# Mutating a nanobody against CutA

The target is the divalent-cation tolerance protein CutA from Candidatus Gottesmanbacteria: MNIIVVPCKDLKEAKKIARFLTSHKLAVCTNIIPSIISIYRWKGRVEEGREVLLLVKTVKSKLDAAITRIKELHSYGTPDLIHWETSKDVNWLSSWIKDELGK

The starting binder is a nanobody (VHH) of 119 residues: QLQLVETGGGLVKPGGSLRLSCVVSGFDVEFYDLAWVRQAPGKELEWVSSIDGFDGETYYEDSVKGRFTISTDNAKNTLYLQMSSLKPEDTAVYYCARISGGTGEFDYWGQGTQVTVSS

The site on CutA has two parts. One is a helical stretch presenting the basic residues Lys12, Lys15, Lys16 and Arg19, followed by Phe20, Ser23 and His24. The other is a helix end, Lys71 to Leu73, leading into a loop from His74 to Gly77. The nanobody meets this site with its three binding loops, CDR1, CDR2 and CDR3.

Numbering is sequential along each chain and follows no antibody scheme. Each round mutates the parent sequence, meaning the best design so far. All structures and effects come from a computer model's assessment of the interface, not from measurement.

## Round 1

Mutating aspartate 28 to tyrosine in CDR1 is computed to be strongly unfavorable. Asp28 hydrogen bonds to target His24, whereas the variant has no reliable bound structure. A bulky ring probably cannot reproduce the geometry of the small carboxylate.

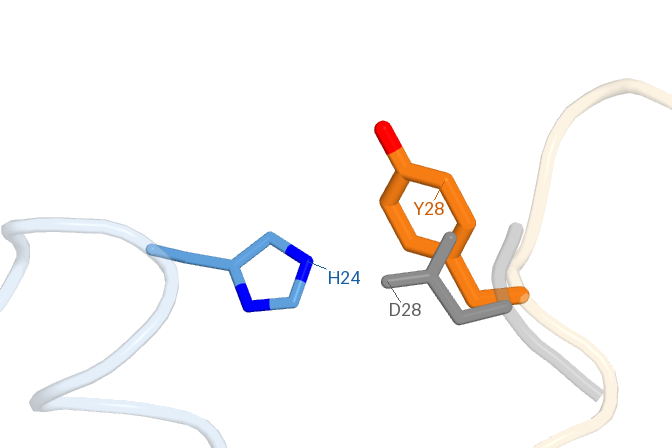
Aspartate 28 to tyrosine, with the old side chain in gray, the new one in orange and target His24 in blue. These views use one predicted model apiece and draw its polar contacts as dashes; the text follows the consensus of the predictions, so the two can differ.

## Round 2

Changing aspartate 28 to threonine and glycine 102 to leucine is expected to hurt greatly. In the parent sequence, Asp28 bonds to target His24, and Gly102 in CDR3 shares a backbone hydrogen bond with target His74. The variant cannot be placed with confidence, and neither mutation can be blamed individually.

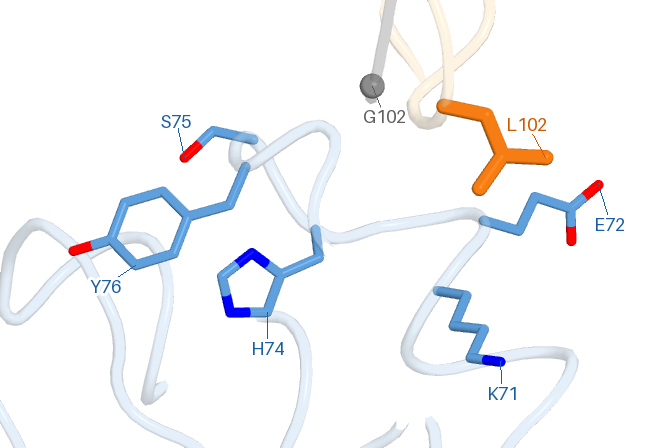
Glycine 102 to leucine, overlaid on the parent's pose beside target Lys71, Glu72 and His74 to Tyr76.

## Round 3

The combination of leucine 34 to methionine and glycine 102 to serine is predicted to be harmless, but brings no gain and is not kept. Position 34 in CDR1 has no lasting target contact with either side chain. Ser102 only grazes the target loop from His74 to Gly77, so a small polar group seems to fit without adding much.

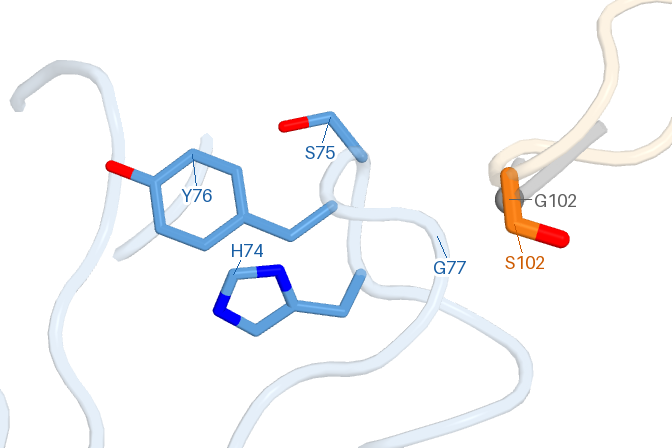
Glycine 102 to serine, with target His74 to Gly77.

## Round 4

Together, aspartate 55 to proline and glycine 102 to asparagine are strongly disfavored by the calculation. Asp55 in CDR2 lies against target Lys12 and forms a salt bridge with it. Proline removes that charge and restricts the backbone, while asparagine might disturb the bond to target His74. No dependable complex emerges, and either change could be responsible.

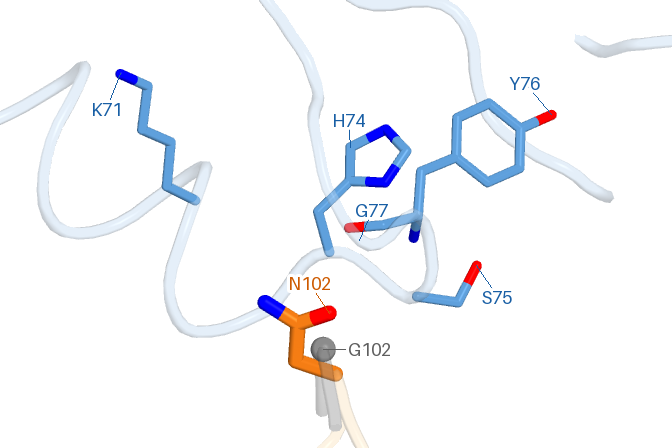
Glycine 102 to asparagine, with target Lys71 and His74 to Gly77.

## Round 5

Mutating valine 29 to isoleucine and leucine 34 to methionine is computed to be neutral. Neither CDR1 position touches the target consistently, before or after, which may explain why these conservative exchanges matter so little. The parent sequence stays.

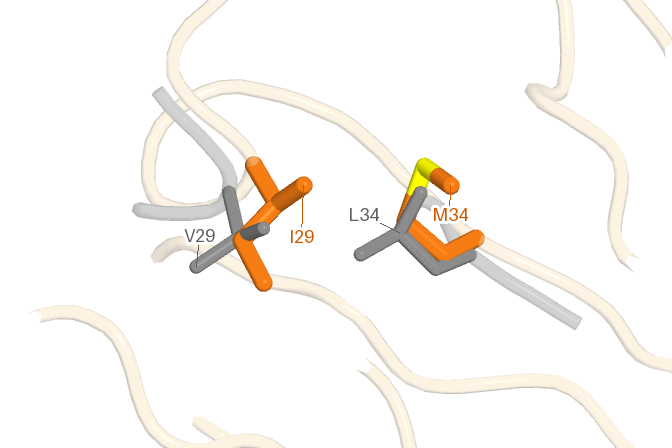
Valine 29 to isoleucine and leucine 34 to methionine, with no target residue near enough to draw.

## Round 6

Aspartate 28 to isoleucine is predicted to be very harmful. The branched hydrocarbon cannot hydrogen bond to target His24, and the binder's placement becomes uncertain. Taken with the tyrosine result, this suggests that the position prefers a carboxylate.

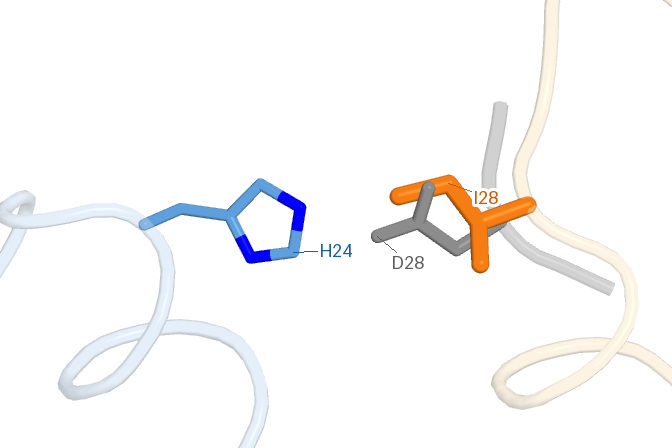
Aspartate 28 to isoleucine, with target His24.

## Round 7

Aspartate 28 to glutamate is expected to enhance affinity. Glu28 keeps both the negative charge and the hydrogen bond to target His24, although binder Phe31 no longer rests against that histidine. The extra methylene may let the carboxylate reach its partner more comfortably. Glu28 joins the parent sequence.

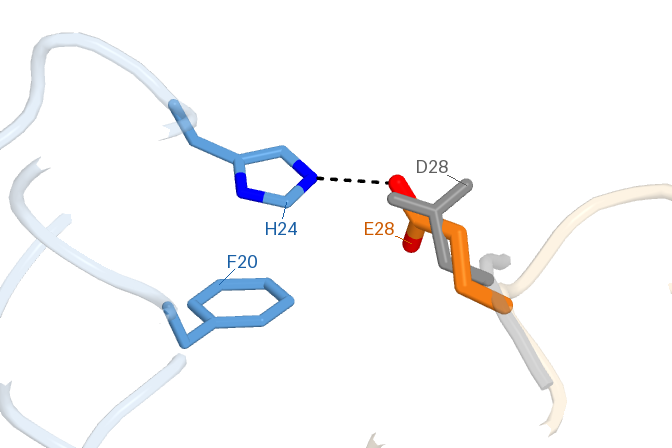
Aspartate 28 to glutamate, with target Phe20 and His24.

## Round 8

Phenylalanine 54 to glutamate in CDR2 is expected to reduce affinity sharply. Phe54 lies across target Lys12, Lys15, Lys16 and Arg19, and the variant has no well-defined binding mode. An acid might seem suited to this basic patch, but lysine and arginine carry their charges on long hydrocarbon stems. The ring probably covers those stems in a way glutamate cannot.

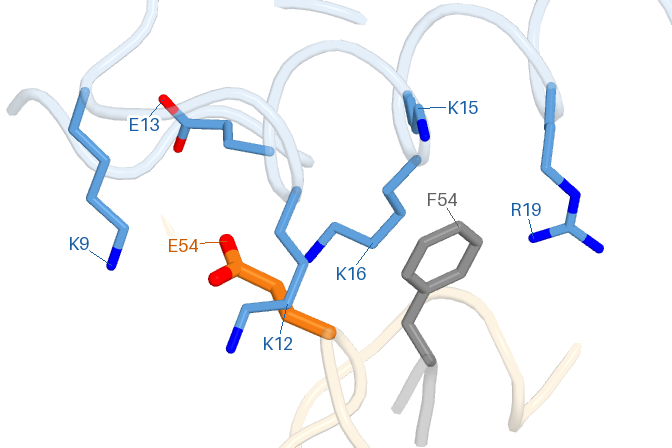
Phenylalanine 54 to glutamate, among target residues including Lys12, Lys15, Lys16 and Arg19.

## Round 9

The calculation strongly disfavors arginine 98 to leucine. Arg98 forms a salt bridge with target Glu72, and with leucine no reliable complex is found. The mutation also alters shape and polarity at the base of CDR3, so the missing bridge need not be the whole cause.

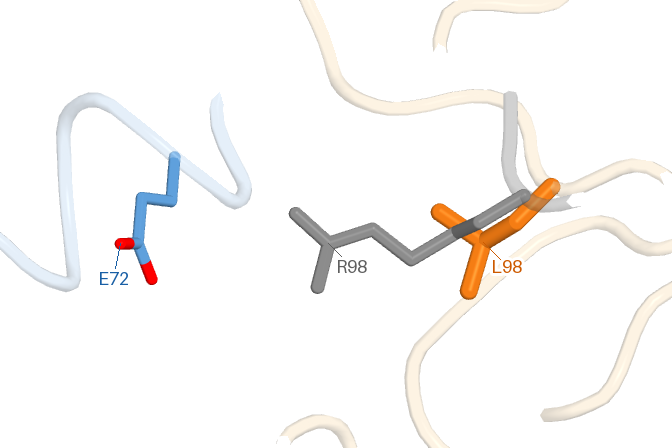
Arginine 98 to leucine, with target Glu72.

## Round 10

Changing tyrosine 32 to tryptophan and glycine 102 to lysine is computed to be highly favorable. In the parent sequence, Tyr32 of CDR1 hydrogen bonds to target Arg69 and Glu72 and rests on Glu72 and Leu73. Trp32 gives up the bonds but keeps the packing, now with a broader ring.

Where Gly102 bonds only to target His74, Lys102 hydrogen bonds to the target backbone at Lys71, His74 and Tyr76 and leans on Ser75. A helix end typically exposes carbonyl oxygens, which suit a positive amino group. Binder Arg98 loses its salt bridge to target Glu72, so that link appears dispensable here. This round cannot divide the credit between the mutations, and both are carried forward.

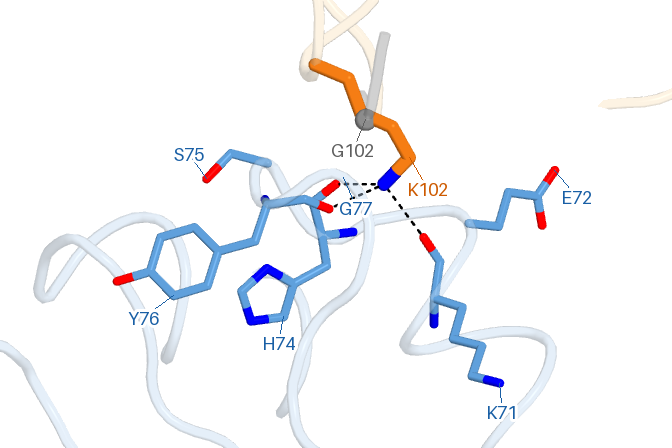
Glycine 102 to lysine, with target Lys71, Glu72 and His74 to Gly77.

## Round 11

Phenylalanine 54 to tryptophan, paired with glycine 101 to tyrosine, is predicted to be harmful. Trp54 still touches target Lys12, Lys16 and Arg19 but loses Lys15. In CDR3, Gly101 only brushes target Ser75, whereas Tyr101 hydrogen bonds to target Lys16 and packs against Lys16 and Leu73. Binder Arg98 regains its salt bridge, while Lys102 loses its packing against target Ser75. The two larger rings may shift the loops enough to outweigh the new contacts.

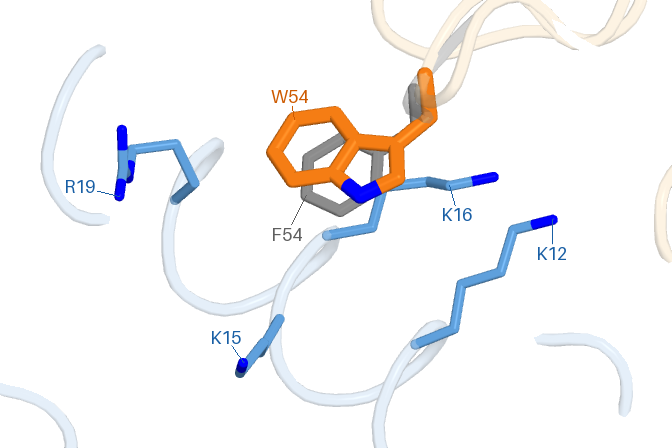
Phenylalanine 54 to tryptophan, with target Lys12, Lys15, Lys16 and Arg19.

## Round 12

Mutating phenylalanine 31 to arginine in CDR1 is expected to hurt severely. Phe31 nestles against target Lys16, Arg19 and Phe20, and the variant cannot be positioned reliably. The likely reasons are the loss of aromatic packing and a new positive charge beside two basic residues.

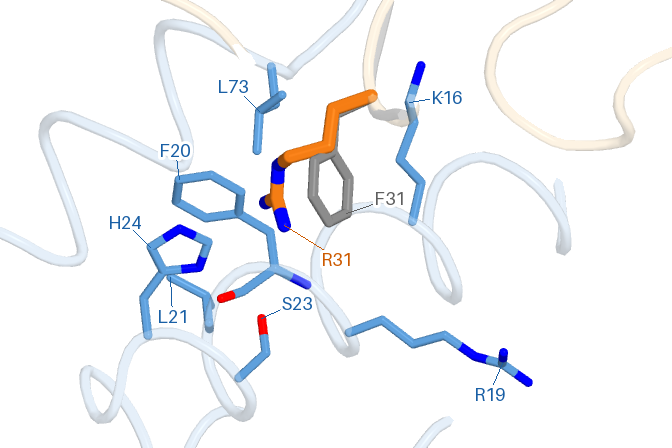
Phenylalanine 31 to arginine, overlaid on the parent's pose near target residues including Lys16, Arg19, Phe20 and His24.

## Round 13

Reverting lysine 102 to glycine is computed to be unfavorable. The hydrogen bonds to the target backbone disappear, leaving only a glancing contact with target Ser75. This single mutation isolates a predicted benefit of Lys102, which is retained. The loss is milder than the gain in round 10, suggesting that Trp32 also contributes.

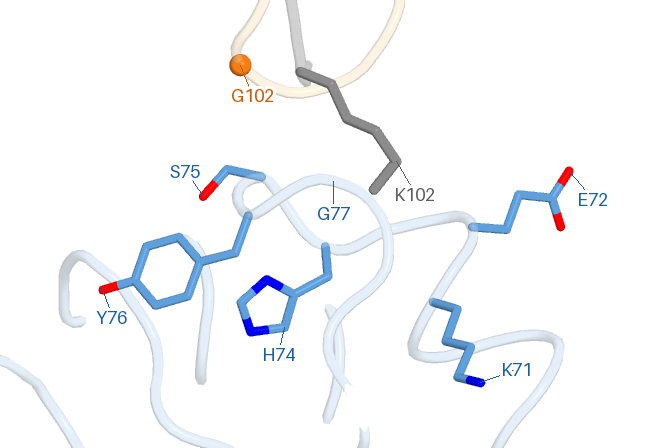
Lysine 102 to glycine, with target Lys71, Glu72 and His74 to Gly77.

## Round 14

Combining phenylalanine 54 to tryptophan with arginine 98 to tyrosine is heavily disfavored by the calculation. In the parent sequence, Phe54 covers the basic helix and Arg98 hardly reaches target Glu72; the variant has no trustworthy bound structure. Since Trp54 allows a defined complex in round 11, suspicion falls on Tyr98 or on the pairing, though the contacts do not explain why.

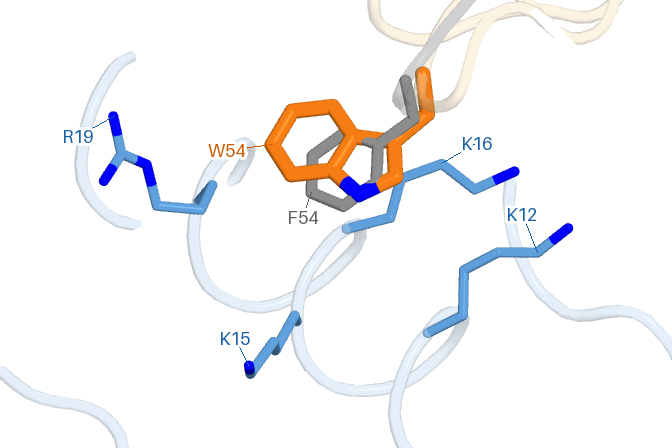
Phenylalanine 54 to tryptophan, beside target Lys12, Lys15, Lys16 and Arg19.

## Round 15

Glycine 101 to proline is predicted to be helpful. Glycine merely skims target Ser75, while the proline ring sits against target His74. Proline may also stiffen CDR3 next to Lys102, lowering the cost of ordering the loop. Pro101 enters the parent sequence.

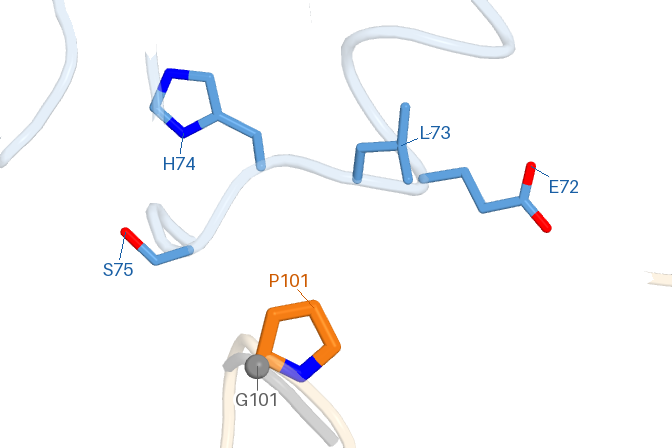
Glycine 101 to proline, with target Glu72 to Ser75.

## Round 16

Mutating phenylalanine 54 to isoleucine and arginine 98 to serine is expected to reduce affinity greatly. The pair removes the ring covering target Lys15, Lys16 and Arg19, along with the arginine near target Glu72, and no convincing complex results. The two effects cannot be separated.

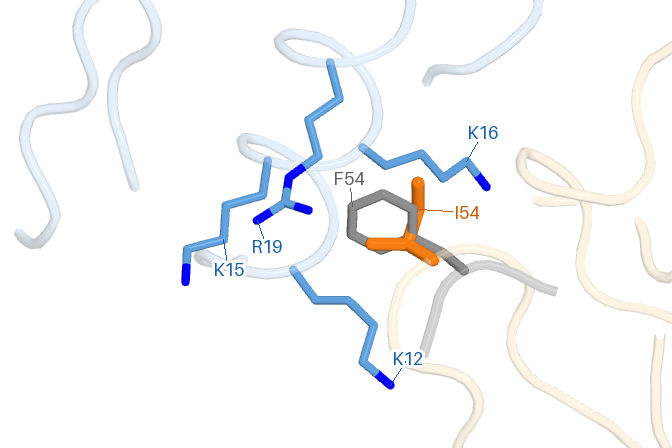
Phenylalanine 54 to isoleucine, with target Lys12, Lys15, Lys16 and Arg19.

## Round 17

Glutamate 57 to aspartate in CDR2 is expected neither to help nor to hurt. Neither acid makes a persistent target contact, so the shortening presumably leaves the interface alone. The mutation is not kept.

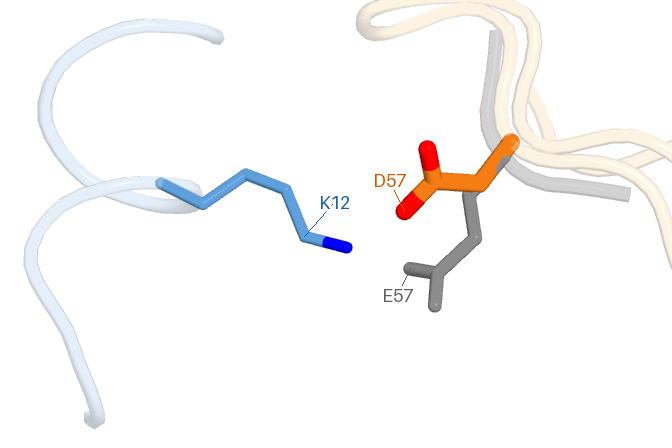
Glutamate 57 to aspartate, with target Lys12.

## The resulting design and what CutA favors

The best design overall is: QLQLVETGGGLVKPGGSLRLSCVVSGFEVEFWDLAWVRQAPGKELEWVSSIDGFDGETYYEDSVKGRFTISTDNAKNTLYLQMSSLKPEDTAVYYCARISPKTGEFDYWGQGTQVTVSS

It carries aspartate 28 to glutamate, tyrosine 32 to tryptophan, glycine 101 to proline and glycine 102 to lysine. The calculation strongly favors it over the start and predicts its interface with confidence.

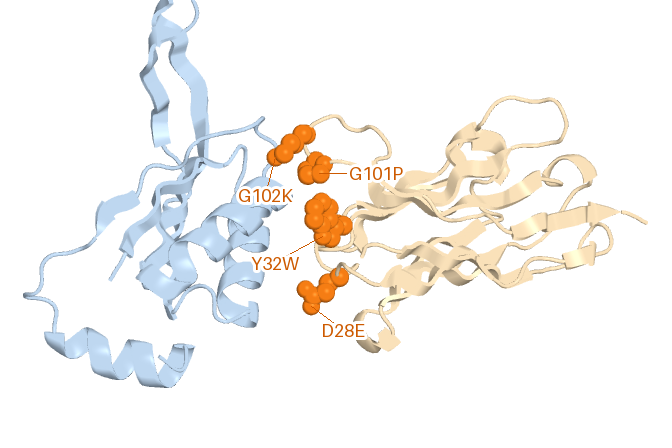
The whole final complex, with CutA in pale blue, the nanobody in pale orange and the side chains that differ from the start as orange spheres.

Along the target's basic helix, the predictions favor aromatic rings flanked by acids. Binder Phe31 and Phe54 cover the target surface from Lys15 to Phe20. On one side, binder Glu28 bonds to target His24 and is preferred to aspartate. On the other, binder Asp52 and Asp55 form salt bridges with target Lys12, though neither is tested alone.

At the helix end and loop, the predictions favor Trp32 against target Glu72 and Leu73, a compact Pro101 against target His74, and a long, positive Lys102 reaching the target backbone.

They disfavor tyrosine or isoleucine at binder position 28, and the charged replacements tried for Phe31 and Phe54. They also favor keeping Arg98 despite its faint contact, since every variant lacking it is computed to be much worse.